# Design review of a minibinder against MazF

The target was the mRNA interferase MazF from Actinomycetota.

Target sequence: MTIVRPWQVWWADLDPTEGREQAGRRPVLVVSSAFHLRLTGEALVSVLPVTTRERPGWLHRIPVQPANRPTGFVITEQVRTIARSRLQGQRPAWVLADDEVSAVRTVLRQMIDV

Starting binder sequence: SEDERRRYRFGKRALKSIARRVRRAKRNGLSEDKELAAAEREVYKRAKREGIIPADFTYSPDHVVALLELARELSRQ

Co-folded model of the target and the binder:
Amino acid sequence: MTIVRPWQVWWADLDPTEGREQAGRRPVLVVSSAFHLRLTGEALVSVLPVTTRERPGWLHRIPVQPANRPTGFVITEQVRTIARSRLQGQRPAWVLADDEVSAVRTVLRQMIDV
Amino acid sequence: SEDERRRYRFGKRALKSIARRVRRAKRNGLSEDKELAAAEREVYKRAKREGIIPADFTYSPDHVVALLELARELSRQ
């Protein structure tokens, strides 16, 4: 079983619900720290959805681009906790580059007041 | 600060408790998602009641657990 680590992008099954982002397989970015993943026995994973929908001028939508794939945009305001079993496959689809991680962390720091 | 420490202790206890509930649901063939949602609503209500999150918190209950999880790790830097 592959260990989930922060800043990996996985395909995940998201619940179909009215008025929410869609049913089906979607890429999600793991934002749980290694400490929190260990604390929960990897039962829970906190994720941000990734979309191909561009919103020009939305500074909190962070572009991420794996080699040879279309650009995705991390939806930093939609953090959710899901069961680990919702992550598909045995390996992440890709891992964010260091500059992409820094951009996401910067926006998350600005949005979190807990 | 003492408030920051209190929030982080609350968040860690909440995460462990929810993880145990979700693992139990999985073992028993029950819905992990339903159990997670129920646990998130309970954590949200308790967090507001105990002053862990502001009364005017703008995120919905299903974000609270993830936000409490992230707060400690992001504050390390």

All structures and effects described here were computed, and none was confirmed by experiment.

## The central contact surface

The first variant combined A19L, L67V and L74V. In the starting binder, Ala19 on helix 1 lay against target Thr40 and Leu44. On helix 3, Leu67 touched target Val79 and Ile112, and Leu74 met target Arg105, Leu108 and Arg109. Predicted binding was greatly reduced, and the starting design remained the current lead. No reliable binding geometry emerged. Crowding at position 19 or lost packing from the shorter valines may have contributed.

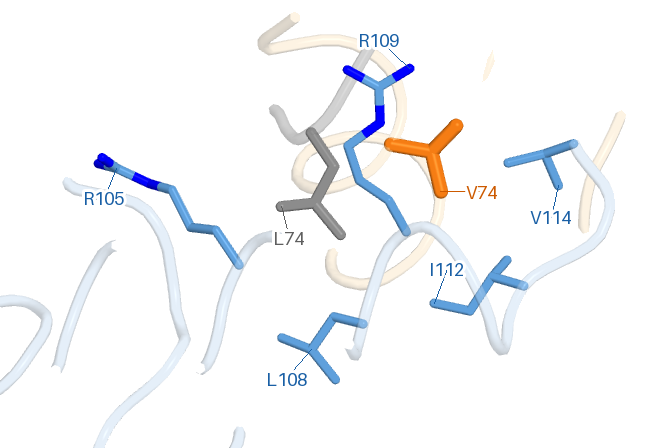
L74V beside target Arg105, Leu108 and Arg109, with the old side chain gray, the new one orange and target residues blue. Here and below, any dashes link polar atoms that lie close in one sampled model; the text follows the consensus of the predictions, so the two can differ.

The next variant carried F57S, A66S, L67H and E69F. Binder Phe57 had no consistent contact, Ala66 touched target Val79 and Arg80, Leu67 touched target Val79 and Ile112, and Glu69 hydrogen-bonded to target Ser32 and Ser46. Predicted affinity increased greatly, making this the current lead. Binder Ser66 added hydrogen bonds to target Thr81, against which Phe69 also packed. His67 bonded to the backbone of target Asp113, a residue that binder Tyr59 now engaged too, while Ser57 made no steady contact. The new polar pairings and the removal of a charge plausibly helped, though their contributions were not separated here.

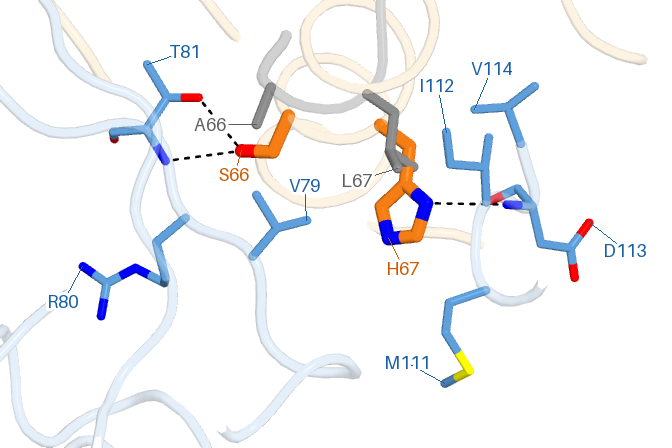
A66S and L67H with target Val79, Arg80, Thr81, Asp113 and Val114.

K12E, R23I and D62Q were tried together. Binder Lys12 had rested on target Leu39, Arg23 had bonded to the backbone of target Thr40 and touched Ala43, and Asp62 had no stable partner. Predicted binding was essentially unchanged, and the mutations were not kept. Glu12 only grazed the target, Ile23 kept target Ala43 but lost the hydrogen bond, and Gln62 reached target Arg80. Gains and losses may have balanced.

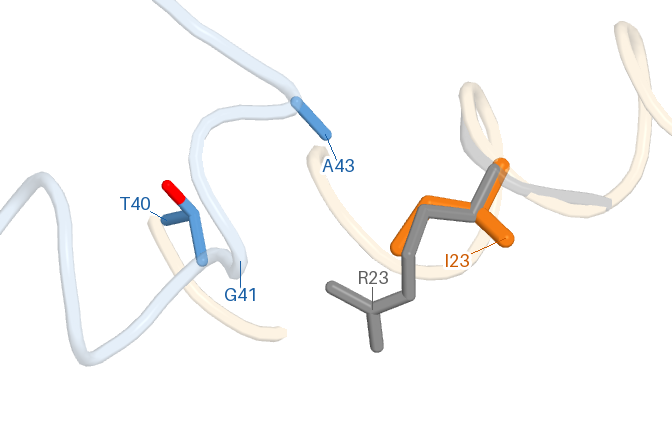
R23I near target Thr40, Gly41 and Ala43.

## Helix 3 and the loop before it

Another variant introduced V64Y, L68D, F69N and E73N. Binder Val64 had brushed target Val114, Leu68 had packed against it, and Phe69 had touched target Thr81. Glu73 had hydrogen-bonded to target Ser33 and His36. The predicted effect was strongly negative. The complex could not be modelled with confidence, possibly because hydrophobic packing and an acidic hydrogen-bond acceptor were removed together.

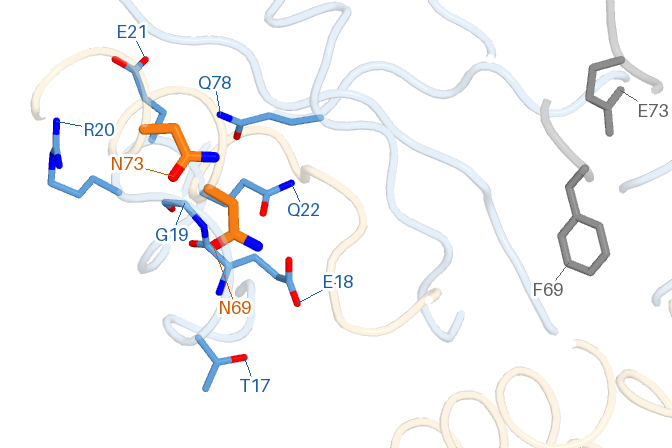
E73N and F69N, superimposed on the earlier design's pose, with target Thr17 to Gln22 and Gln78.

A71F enlarged a binder alanine that touched target Ile112. Predicted affinity decreased. The ring still met Ile112, but binder Leu70 lost target Leu108 and binder Arg72 lost its hydrogen bond to target His36, suggesting that the bulk shifted the helix.

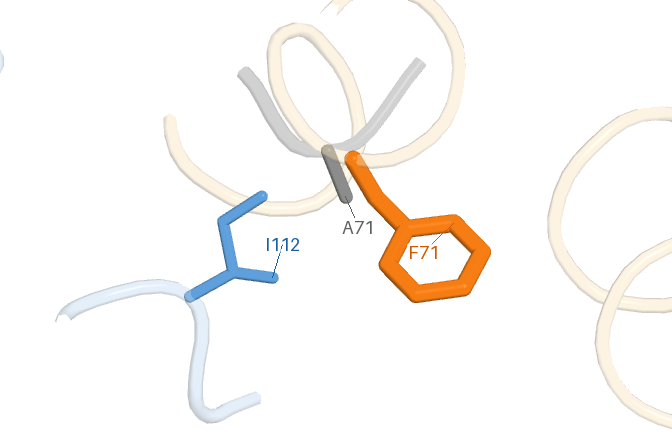
A71F next to target Ile112.

Y59S replaced the binder loop tyrosine that hydrogen-bonded to target Asp113 and lay against both it and Val114. The mutation was predicted to be damaging. Serine scarcely reached Asp113, and binder His63 lost its bond to that residue's backbone. The tyrosine's length and ring probably helped hold the target's C-terminal tail.

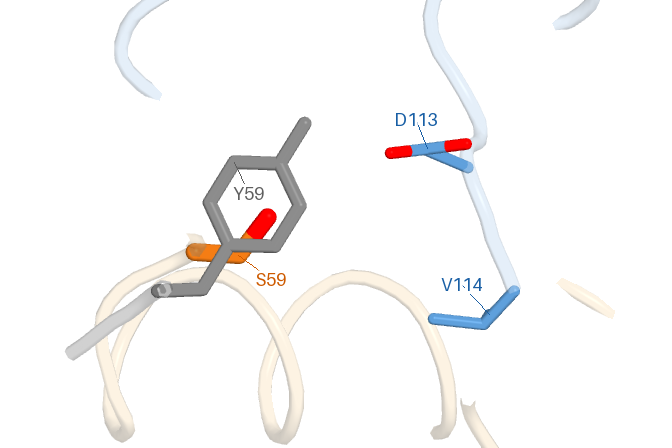
Y59S with target Asp113 and Val114.

F69Q, R72F, E73F and Q77R came as a set. Binder Phe69 had contacted target Thr81, while hydrogen bonds had linked Arg72 to target His36, Glu73 to target Ser33 and His36, and Gln77 to target Arg105. Predicted binding fell sharply. With no dependable placement of the binder, the loss could not be traced to any one mutation.

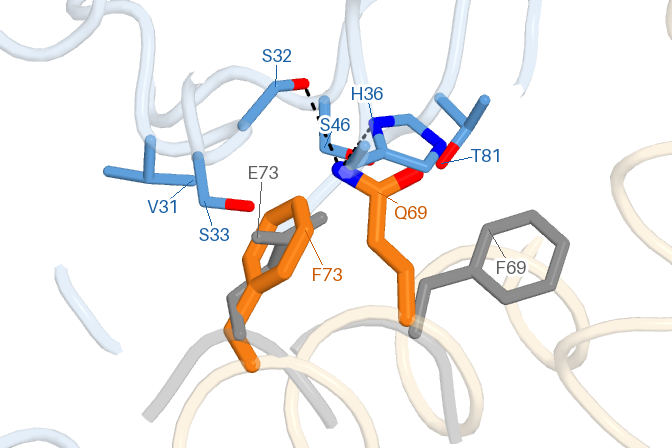
E73F and F69Q among target Ser32, Ser33, His36, Ser46 and Thr81.

## The flanking helices and their polar neighbors

In the variant with L15M, D62Q and E73D, the replaced binder residues were Leu15, which touched target His36 and Thr40; Asp62, which had no steady contact; and Glu73, which bonded to target Ser33 and His36. Predicted binding was improved, and this became the current lead. Met15 additionally reached target Leu39, Gln62 leaned on target Arg80, and Asp73 preserved the hydrogen bonds with a shorter side chain. Broader packing or a less flexible acid may have helped. D62Q had also appeared in a neutral variant, so its value was uncertain.

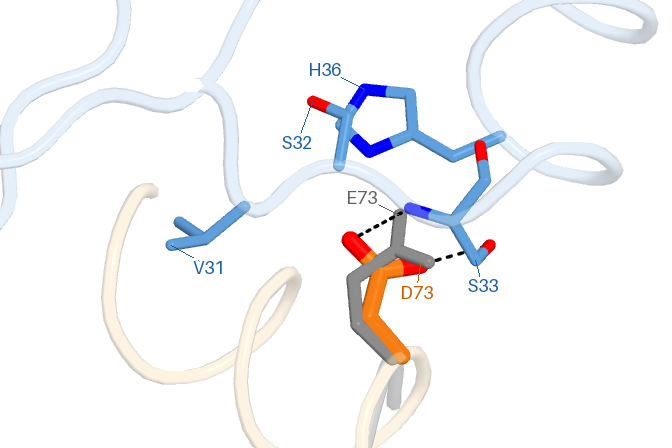
E73D beside target Val31, Ser32, Ser33 and His36.

K12N, R23V, E32D and Y59N followed. Binder Lys12 had touched target Phe35 and Leu39, and Arg23, Glu32 and Tyr59 had hydrogen-bonded to target Thr40, Ser85 and Asp113, respectively. The combination was expected to reduce affinity severely. No trustworthy complex was obtained. Every replacement was shorter, so several separate contacts may have slipped out of reach at once.

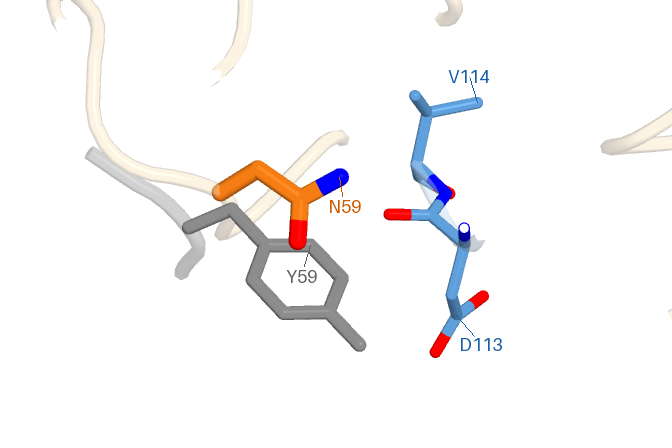
Y59N, superimposed on the earlier design's pose, with target Asp113 and Val114.

D33L changed the aspartate on binder helix 2 that formed a salt bridge with target Arg86. Predicted affinity decreased greatly. Leucine touched target Asp15 instead, and several helix 3 contacts disappeared. Trading a charge pair for a nonpolar group beside an acid was the likely cost.

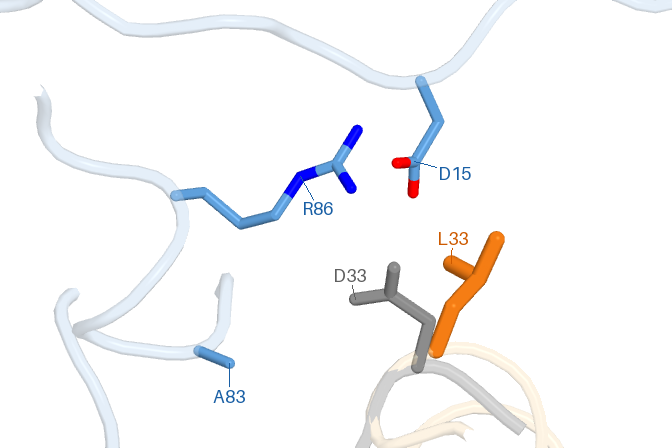
D33L with target Asp15, Ala83 and Arg86.

A further variant joined E32Q, L36I, D73F and L74M. Binder Glu32 had met target Ala83 and Ser85, and Leu36 had met target Ile82. Asp73 had bonded to target Ser33 and His36, and Leu74 had touched target Arg105, Leu108 and Arg109. The predicted effect was large and negative. Gln32 kept its contacts and Ile36 gained some, but Phe73 lost the hydrogen bonds and Met74 lost target Arg109. The missing bonds offered a plausible, though not isolated, explanation.

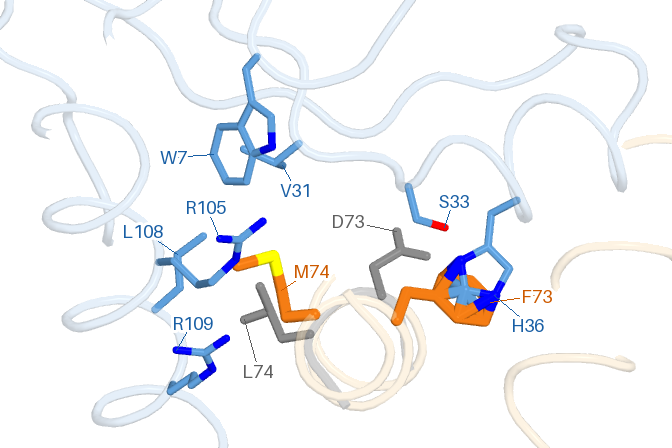
D73F and L74M near target Ser33, His36, Arg105, Leu108 and Arg109.

H67E altered the binder histidine that sat against target Ile112 and Val114 and bonded to the Asp113 backbone. It was predicted to be highly damaging. Glutamate retained a backbone bond but lost the packing. Its negative charge was probably also ill suited to a site beside target Asp113.

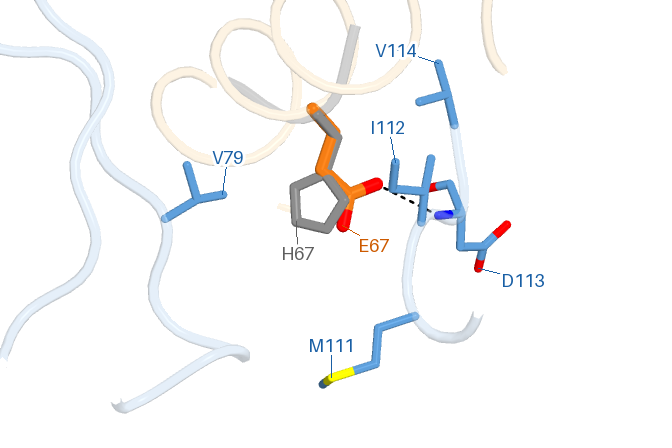
H67E with target Val79 and Met111 to Val114.

E32R reversed the charge of the binder glutamate that touched target Ala83 and hydrogen-bonded to Ser85. Predicted binding was much reduced. Arginine only skimmed Ser85, with neither original interaction intact. Repulsion from nearby target Arg86 may have added to the loss.

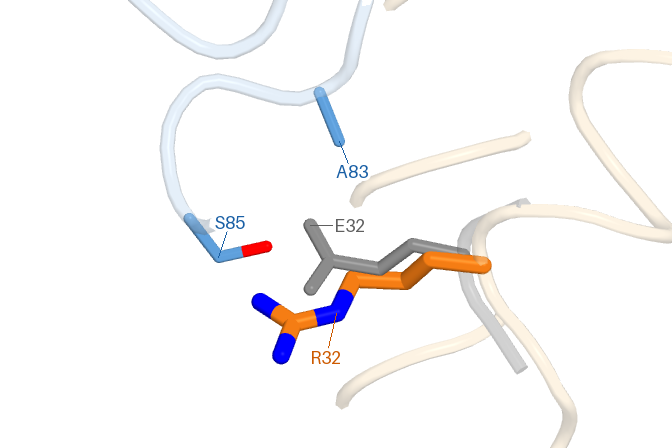
E32R beside target Ala83 and Ser85.

## The surface around target His36

F69Y added a hydroxyl to the binder ring that contacted target His36 and Thr81. The predicted effect was negative. Tyrosine left Thr81 and lay against target Phe35, His36 and Leu39, while binder Met15 lost its contact with Leu39. The hydroxyl may have forced the ring into a less suitable position.

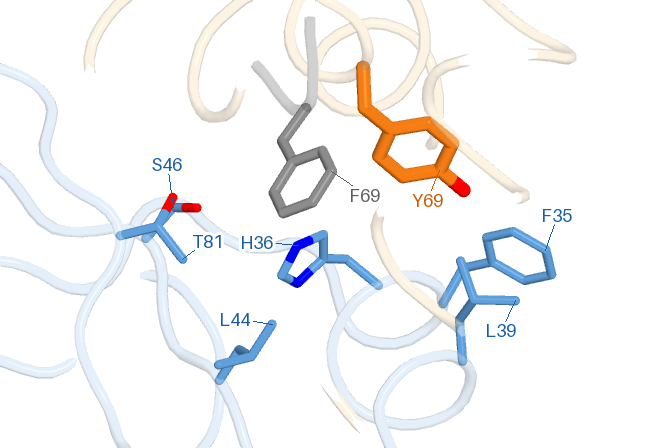
F69Y among target Phe35, His36, Leu39 and Thr81.

I18V, Y59R and L70M were combined next. Binder Ile18 had touched target Leu44, Tyr59 had held target Asp113 and Val114, and Leu70 had nestled among target Val31, Val79, Leu108 and Ile112. The variant was expected to reduce affinity. Val18 kept its contact, Arg59 formed a salt bridge with target Asp113 but lost Val114, and Met70 exchanged target Val79 and Leu108 for Ser46. The new charge pair apparently did not make up for the lost hydrophobic packing.

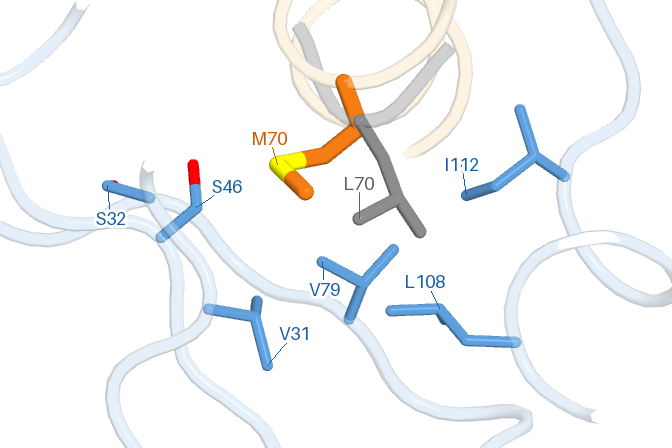
L70M with target Val31, Ser46, Val79, Leu108 and Ile112.

Another variant comprised K26R, Y59L, F69W and L70M. Binder Lys26 had grazed target Ser85, Tyr59 had engaged the target's tail, Phe69 had met target His36 and Thr81, and Leu70 had occupied its hydrophobic patch. Predicted affinity dropped steeply. Arg26 made only glancing contact, and Met70 kept the leucine's partners. Leu59 lost the hydrogen bond to target Asp113, and Trp69 traded target Thr81 for Thr40, making these two the likelier causes.

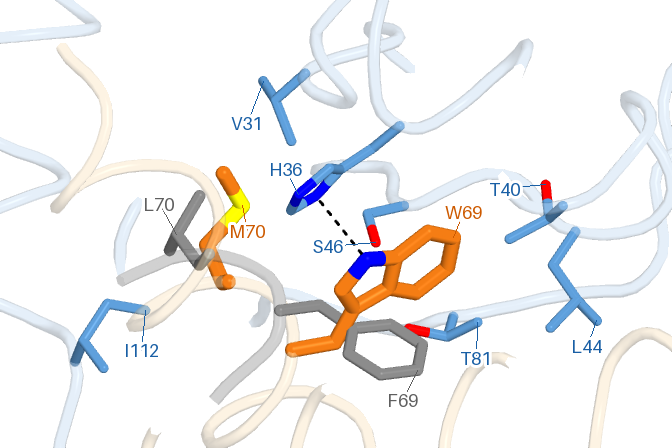
L70M and F69W near target Val31, His36, Thr40, Thr81 and Ile112.

F69E restored the starting glutamate in place of the ring that touched target His36 and Thr81. Predicted binding was greatly reduced. Glu69 hydrogen-bonded to target Ser46 but lost Thr81, and binder Ile53 and Tyr59 lost packing on the target's tail. This reversal suggested that the site favored a nonpolar ring and that E69F had contributed to the earlier gain.

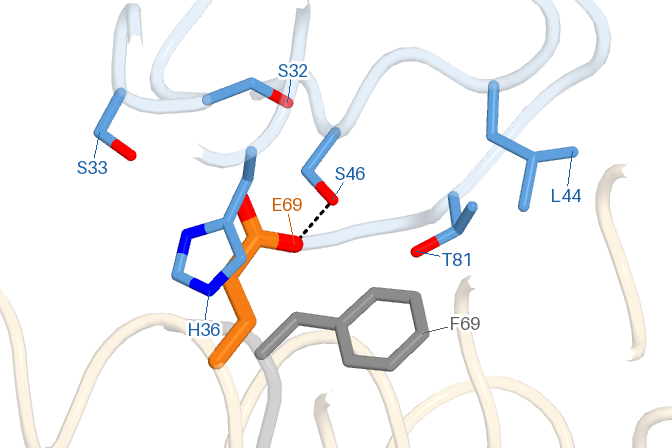
F69E with target Ser32, His36, Ser46 and Thr81.

R72F replaced a binder arginine that, in the current lead, rested on target Phe35. The mutation was predicted to be advantageous and was carried forward. Phe72 contacted both target Phe35 and His36, and binder Arg76 gained target Ser33, although a few contacts elsewhere were lost. Packing between aromatic rings likely explained the benefit, which had not been apparent when R72F accompanied F69Q, E73F and Q77R.

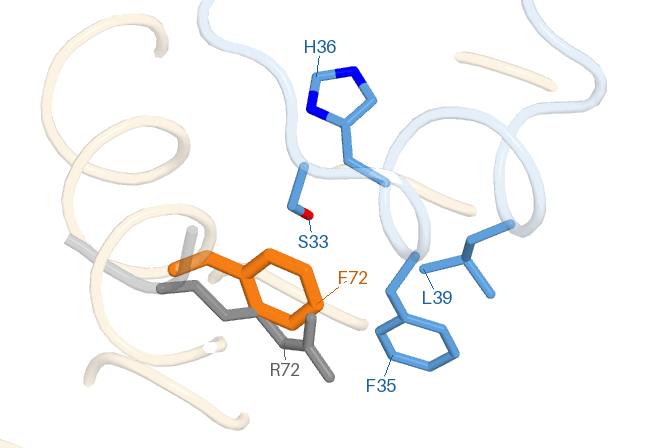
R72F beside target Ser33, Phe35, His36 and Leu39.

D73F changed the binder aspartate that hydrogen-bonded to target His36 and to both the backbone and side chain of Ser33. Predicted affinity decreased sharply. The ring touched target Val31, Ser32, His36 and Ser46 but made none of those bonds, implying that packing could not substitute for polar pairing here.

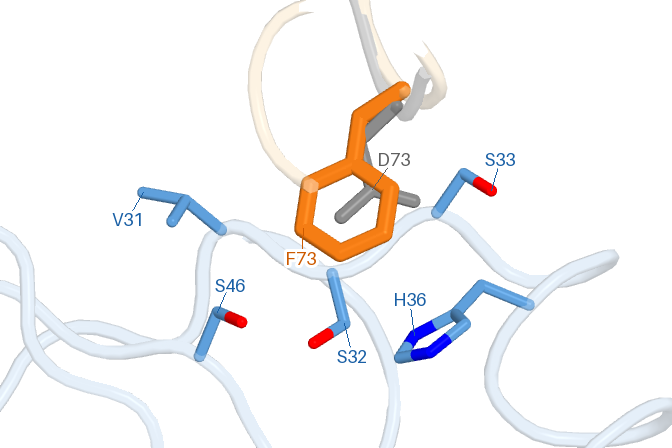
D73F among target Val31, Ser32, Ser33, His36 and Ser46.

## The interface as a whole

The best design was the lead obtained with R72F, which also carried L15M, F57S, D62Q, A66S, L67H, E69F and E73D. Its predicted binding was greatly improved over the start, and its interface was modelled with confidence.

Final binder sequence: SEDERRRYRFGKRAMKSIARRVRRAKRNGLSEDKELAAAEREVYKRAKREGIIPADSTYSPQHVVSHLFLAFDLSRQ

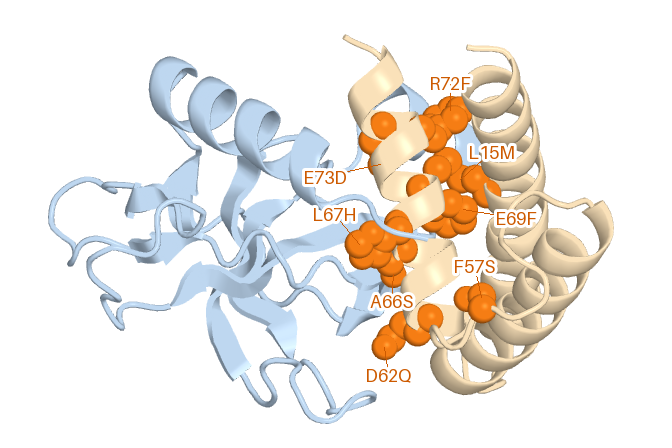
The final complex, with the target pale blue, the binder pale orange and side chains that differ from the start as orange spheres.

The predictions favored an interface carried by binder helix 3, with polar and nonpolar side chains closely interleaved. They preferred phenylalanine at 69 against target Thr81, phenylalanine at 72 against target Phe35 and His36, and an acid at 73 to bond with target Ser33 and His36. The target's tail, Ile112 to Val114, was best served by binder His67 and Tyr59, each combining ring packing with a hydrogen bond, and by a small residue at 71. On helix 2, acids were favored at 32 and 33, facing target Ser85 and Arg86.

Binder Ser66, Leu70, Leu74 and the nonpolar face of helix 1 (Met15, Ile18, Ala19 and Val22) supplied further contacts, though none was tested alone. The predictions argued against an acid at 67 or 69, tyrosine at 69, a short side chain at 59, phenylalanine at 71 or 73, a positive charge at 32, and loss of the salt bridge at 33.